# Nanobody variants against a transposase zinc-ribbon domain-containing protein

Our target is a transposase zinc-ribbon domain-containing protein from the Bacteroidota/Chlorobiota group.

Here is the target sequence: MADIKVDYEDLVLNLRKRFKDEETCLKFLADLKWKDGFVCKKCGHTNYCKGKTPYSRRCTRCKKEESATANTAFHRCKIPMIQAFEMALLVCKLPGYSSYQISKKMNIRQMTCYNFQKKVQLCMTDPEKEPVLAALSQI

And here is the starting nanobody, numbered sequentially along its chain: QLQLVESGGGLVQAGGSMRLSCAASGFTNINAMGWHRQAPGKQRELVAKIIGGMAIYDDSVKGRFTISRDNTKNTVYLQMNSLKVEDTAVYYCAALVRVDDEHYEYWGQGTQVTVSS

Predicted complex (target, then binder):
Amino acid sequence: MADIKVDYEDLVLNLRKRFKDEETCLKFLADLKWKDGFVCKKCGHTNYCKGKTPYSRRCTRCKKEESATANTAFHRCKIPMIQAFEMALLVCKLPGYSSYQISKKMNIRQMTCYNFQKKVQLCMTDPEKEPVLAALSQI
Amino acid sequence: QLQLVESGGGLVQAGGSMRLSCAASGFTNINAMGWHRQAPGKQRELVAKIIGGMAIYDDSVKGRFTISRDNTKNTVYLQMNSLKVEDTAVYYCAALVRVDDEHYEYWGQGTQVTVSS
């Protein structure tokens, strides 16, 4: 039985090949969220127009807006989106690091790492939110 | 002695079902467990993985395969339904273990799954 080191740097390189900026991150989230079509969470209507922010959708009946990040680990995220994707990938694929260790690896303040790590971990067991993390972990 | 032992493979007709098991012994801190497969002439690919209660599936098996874990036995299962000829492969159990600041993936010896038409 052979052990193989799982290399964090290779994970980051693969992530950066796919996600070059915030727009590509938001597109990924929007495409996944609405892959089966738009359904307004407030009223159930299926027609939409563009919302105020990139990749957001606004229901044409009740005007409720939903961002690509809403109801995901990335909702109201204070970290730049690419770094948030990287940290989420680290938490999901290389579990067991403390927030201090993540802070050292990513050069991000420890409290920020702690809060986002906890959010990702909670989302991993939430049926509504885990599909995004599962999809991201397959890249 | 660290061991991953797969069982449950064999021959099955297309459309049939099969359940794989993988027992891990000697490990004290398994962070994740899962299944990969390798068809002749192809690269080993992820089939399914379970991390902290989150199940991850390759698109080719979603809706047909279910991964589960027995928390008391350090054992992971793969329920394979609606099997197709293209599911034919050697199936490997994998365990992810963190040692200090590094992650290591341990592999079983594999079990053959053959799906005939």

Every structure and outcome that follows comes from computation, with nothing measured at the bench.

## Ile56→Leu

We begin in the binder's CDR2 with Ile56→Leu, which is expected to bind about as well as the starting design. Isoleucine rests against the target's helical residues Ala134 and Gln138. Leucine keeps only Ala134, at no apparent cost. The starting design remains the parent, meaning the best design so far, on which each new mutation is made.

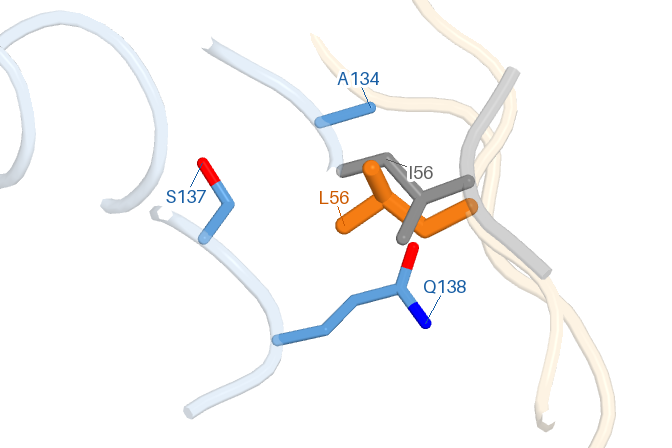
Ile56→Leu, with the old side chain in gray, the new one in orange, and target residues Ala134, Ser137 and Gln138 in blue. Each close-up shows one of several predicted models, with close polar atoms joined by dashes; the text follows the consensus of the predictions, so the two can differ.

## Ile56→Met

With Ile56→Met, expected binding is again essentially unchanged. Methionine also holds Ala134 and lets go of Gln138. Elsewhere, binder Met54 loses target Leu133, and binder Tyr104 loses target Asp3. We keep the parent.

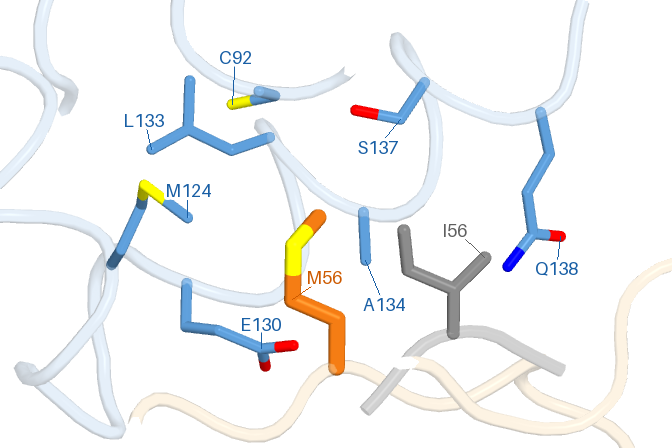
Ile56→Met, shown with target residues including Leu133, Ala134 and Gln138.

## Ile56→Val

The variant Ile56→Val is expected to be a much stronger binder. Valine is one carbon smaller than isoleucine and shares its branch next to the backbone, which leucine and methionine lack. It retains both Ala134 and Gln138, while binder Lys49 gains a hydrogen bond to the backbone of target Ser137. Perhaps the compact side chain lets CDR2 settle better against the helix. This variant becomes the parent.

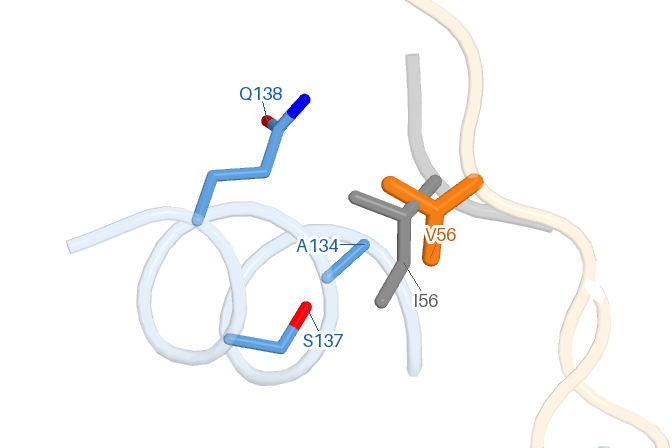
Ile56→Val beside target Ala134, Ser137 and Gln138.

## Glu105→Thr

Over in CDR3, Glu105→Thr gives what is expected to be a far weaker binder. In the parent, Glu105 makes a backbone-to-backbone hydrogen bond with Ile4, in the target's N-terminal loop. The variant cannot be placed reliably on the target. Threonine could in principle make the same bond, so the contacts don't explain the loss. Glutamate stays.

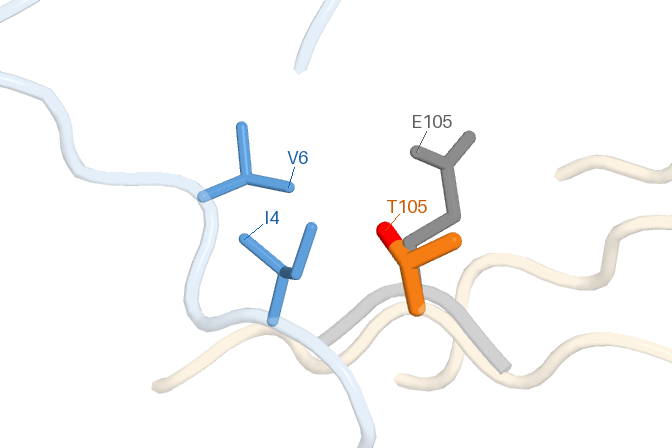
Glu105→Thr laid onto the parent's pose, with target Ile4 and Val6.

## Tyr104→Asp

Next door is Tyr104→Asp, and we expect a much weaker binder. The parent's tyrosine lies against target Lys5. You might think aspartate would pair well with a lysine, but no dependable binding arrangement emerges. The broad aromatic surface probably offers something a short acid cannot, so we keep it.

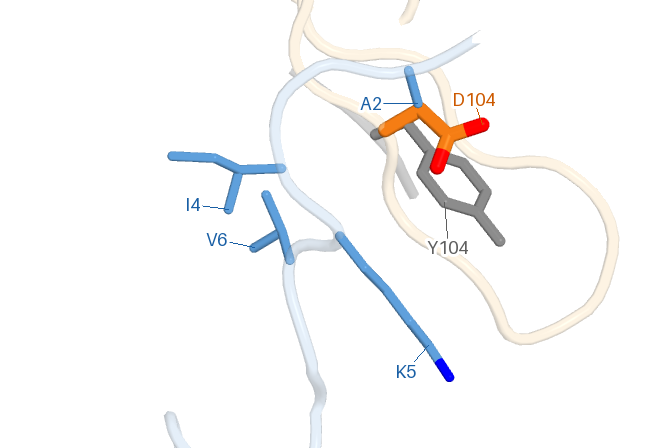
Tyr104→Asp overlaid on the parent's pose, near target Ala2, Ile4, Lys5 and Val6.

## Asp101→Arg

Reversing a CDR3 charge with Asp101→Arg is expected to make the binder far weaker. The binder's Asp101 hydrogen-bonds to the target's Gln101 and, through its backbone, to target Tyr97. With arginine, the position of the nanobody becomes uncertain. A long, positive side chain may be unwelcome here, with target Lys105 on the same helical stretch as Gln101. The parent stands.

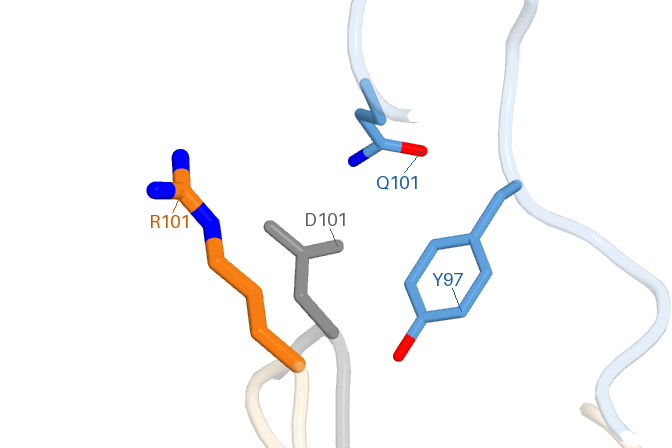
Asp101→Arg placed on the parent's pose, with target Tyr97 and Gln101.

## Gly53→Gln

Back in CDR2, Gly53→Gln is expected to be a weaker binder. Glycine only grazes target Thr125, and glutamine does no more despite its size. Meanwhile, binder Lys49 loses its hydrogen bond to target Ser137. The loop may depend on glycine's backbone freedom, and we leave it in place.

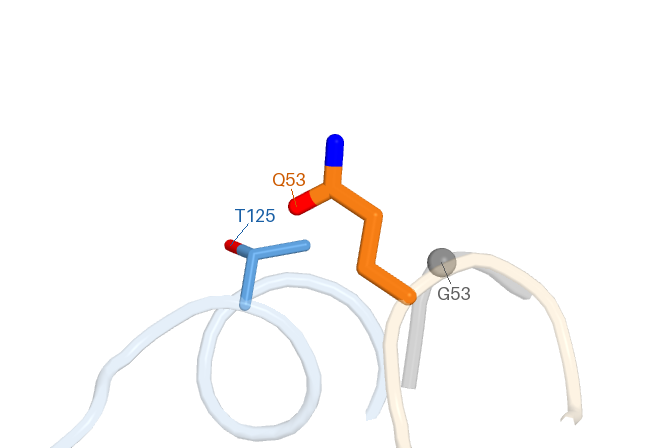
Gly53→Gln next to target Thr125.

## Met54→Leu

One residue along, Met54→Leu yields a much weaker binder in the prediction. Methionine nestles among target Cys92, Met124, Leu133 and Ala134, a largely hydrophobic patch formed by helices. Leucine keeps Met124 and Ala134 and picks up Glu130, but gives up Cys92 and Leu133. The bond from binder Lys49 to target Ser137 goes too. Hydrophobicity alone seems insufficient without methionine's reach and flexibility, so Met54 stays.

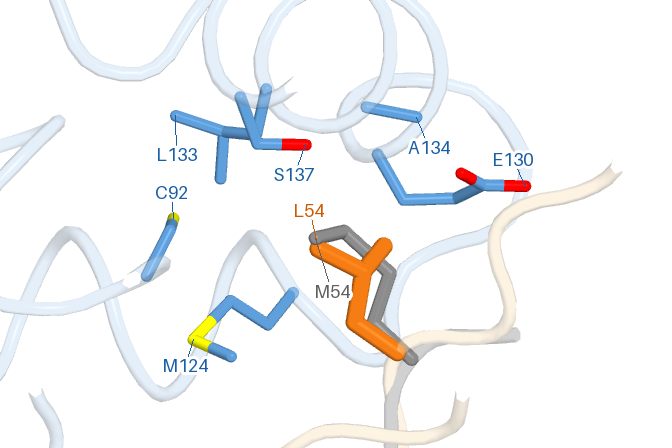
Met54→Leu among target Cys92, Met124, Glu130, Leu133, Ala134 and Ser137.

## Leu96→Thr

Now take Leu96→Thr in CDR3, expected to be a far weaker binder than the parent. Leucine makes a hydrophobic contact with target Val6. Threonine is shorter and more polar, so it may cover that valine poorly, though we have no trustworthy structure of this complex to check. We retain leucine.

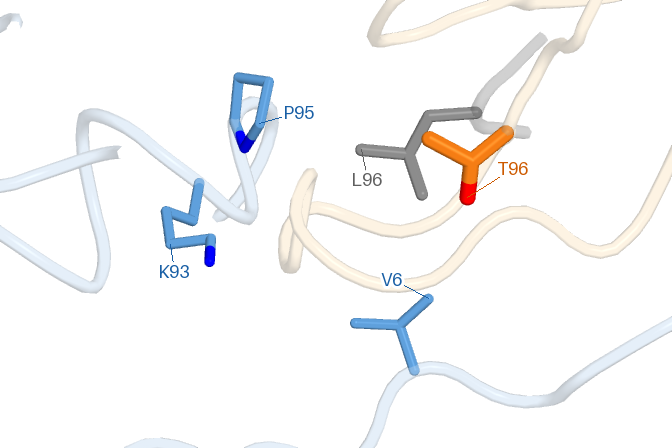
Leu96→Thr superimposed on the parent's pose, with target Val6, Lys93 and Pro95.

## Asp101→Gln

For Asp101→Gln, the expected binding is neither stronger nor weaker. The hydrogen bonds to target Tyr97 and Gln101 give way to glancing contacts. In CDR2, the backbone of Tyr57 gains a bond to target Gln138, while Lys49 loses its bond to target Ser137. So the negative charge appears dispensable, and arginine's trouble was more likely its positive charge or bulk. The parent keeps aspartate.

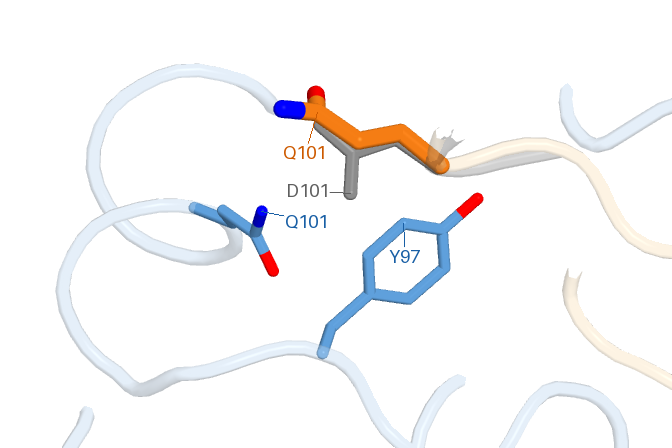
The binder's Asp101→Gln beside the target's Tyr97 and Gln101.

## Ile51→Val

Trimming a CDR2 side chain with Ile51→Val is expected to give a stronger binder. In the parent, isoleucine touches target Cys92 and Pro95. Valine keeps Pro95 and trades Cys92 for Met124. That exchange alone is no obvious explanation, but the smaller residue may fit more comfortably in the patch it shares with binder Met54. Our new parent carries both Val51 and Val56.

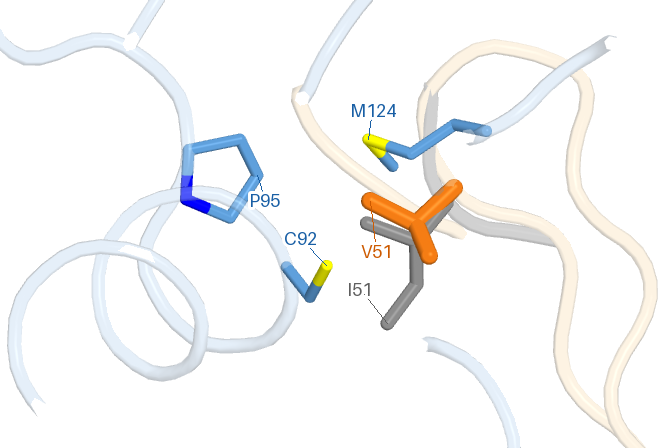
Ile51→Val with target Cys92, Pro95 and Met124.

## Leu96→Phe

We return to CDR3 for Leu96→Phe, where a much weaker binder is expected. Leucine now contacts both Val6 and Pro95 of the target, whereas the phenylalanine variant finds no convincing placement. The rigid ring may be too bulky for the space between those loops. Together with the threonine result, this suggests that size and hydrophobicity both matter. Leu96 stays.

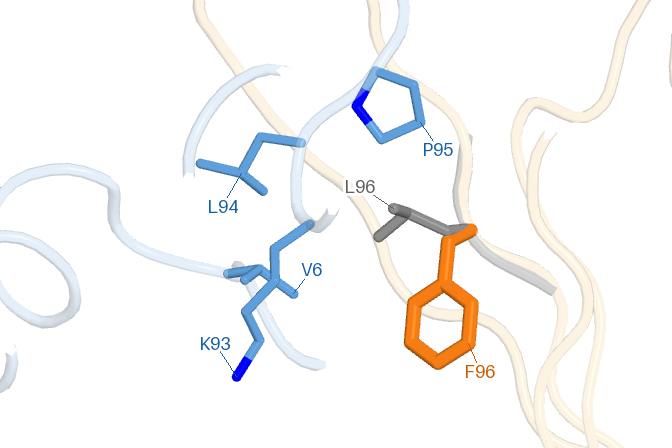
Leu96→Phe laid onto the parent's pose, near target Val6, Lys93, Leu94 and Pro95.

## Met54→Val

What about Met54→Val? It is expected to be a far weaker binder. The parent's methionine spans target Cys92, Met124, Glu130, Leu133 and Ala134, and with valine the modelled complex is too uncertain to read. As with leucine, a shorter, branched side chain probably cannot reach across this patch. We hold on to methionine.

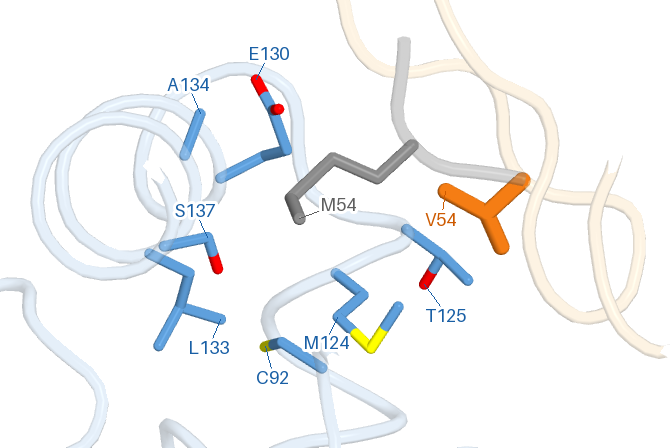
Met54→Val on the parent's pose, with target residues including Cys92, Met124, Glu130, Leu133 and Ala134.

## Arg98→Leu

With Arg98→Leu in CDR3, we expect a stronger binder. Arginine lies along the target's loop residues Gly96 and Tyr97 and hydrogen-bonds to the Gly96 backbone. Leucine forfeits that bond but preserves both packing contacts. In addition, binder Val51 now reaches target Cys92, and the backbone of binder Asp100 bonds to target Gln101. It seems that nonpolar packing serves this spot well, perhaps by avoiding a partly buried charge. Leu98 joins the parent.

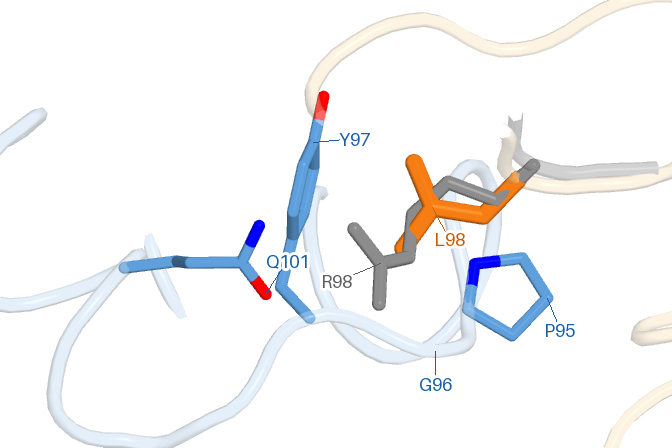
Arg98→Leu alongside target Pro95, Gly96, Tyr97 and Gln101.

## Asp100→Thr

Further along CDR3, Asp100→Thr is expected to weaken binding greatly. The parent's Asp100 bonds to target Gln101 only through its backbone, and the variant has no well-defined position on the target. The contacts leave this unexplained, although aspartate may help shape the loop. The mutation is not carried forward.

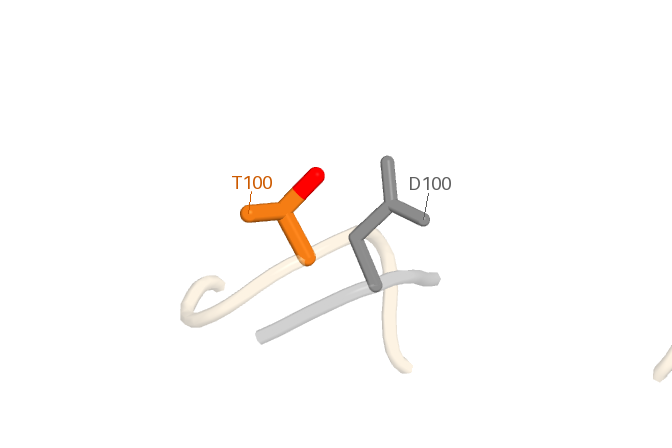
Asp100→Thr overlaid on the parent's pose, with no target residue near enough to draw.

## Gly53→Asn

In CDR2, Gly53→Asn is expected to be a weaker binder than the parent. Like glycine, asparagine merely brushes target Thr125. Binder Asp101 gains a hydrogen bond to target Gln101, but binder Val51 loses target Cys92. Neither amide side chain adds packing here, which again suggests that the loop prefers glycine. The parent is unchanged.

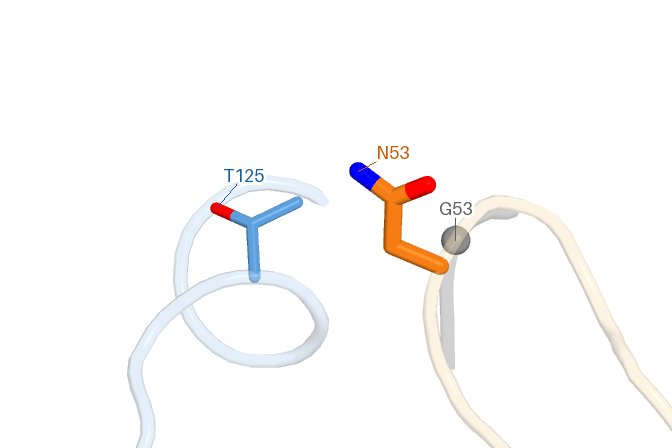
Gly53→Asn beside target Thr125.

## Ile51→Val, Ile56→Val and Arg98→Leu together

The best design overall carries these three mutations, and it is expected to be a much stronger binder than the starting nanobody. Its interface is predicted with confidence.

Here is its sequence: QLQLVESGGGLVQAGGSMRLSCAASGFTNINAMGWHRQAPGKQRELVAKIVGGMAVYDDSVKGRFTISRDNTKNTVYLQMNSLKVEDTAVYYCAALVLVDDEHYEYWGQGTQVTVSS

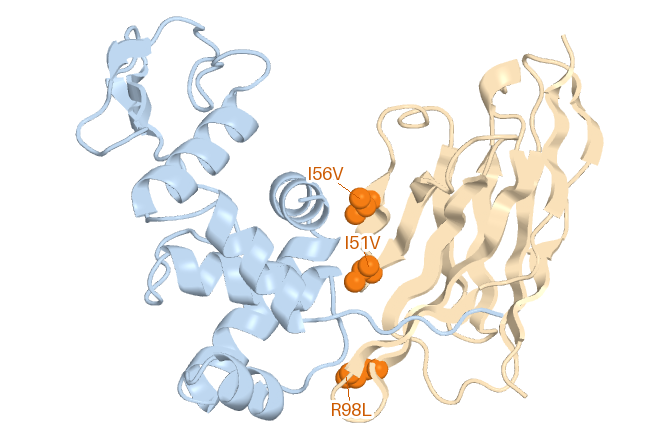
The whole complex, with the target in pale blue, the binder in pale orange, and the side chains from Ile51→Val, Ile56→Val and Arg98→Leu as orange spheres.

So what does this target want from a binder? In CDR2, the predictions favor carefully sized hydrophobic residues. Val51 meets target Cys92, Pro95 and Met124, and Val56 meets target Ala134 and Gln138. Between them, a long, flexible Met54 spans the helical patch, with glycine preferred at 53.

In CDR3, they favor leucines at 96 and 98, against the target's loop from Pro95 to Tyr97. Aspartate is preferred to threonine at 100. Position 101 accepts glutamine or aspartate, which in the best design forms a salt bridge with target Lys105.

The following stretch of the binder runs along the target's N-terminus. His103 and Glu105 pair their backbones with target Val6 and Ile4, Glu102 forms a salt bridge with target Lys5, and the aromatic Tyr104 and Tyr106 cover target Met1, Asp3 and Lys5. For positions 102, 103 and 106, our evidence is the modelled contacts alone.

The predictions argue against amide side chains at 53, shorter branched residues at 54, a small polar or bulky aromatic residue at 96, arginine at 101, aspartate at 104, and threonine at 100 or 105, even though those last two positions appear to touch the target only through their backbones.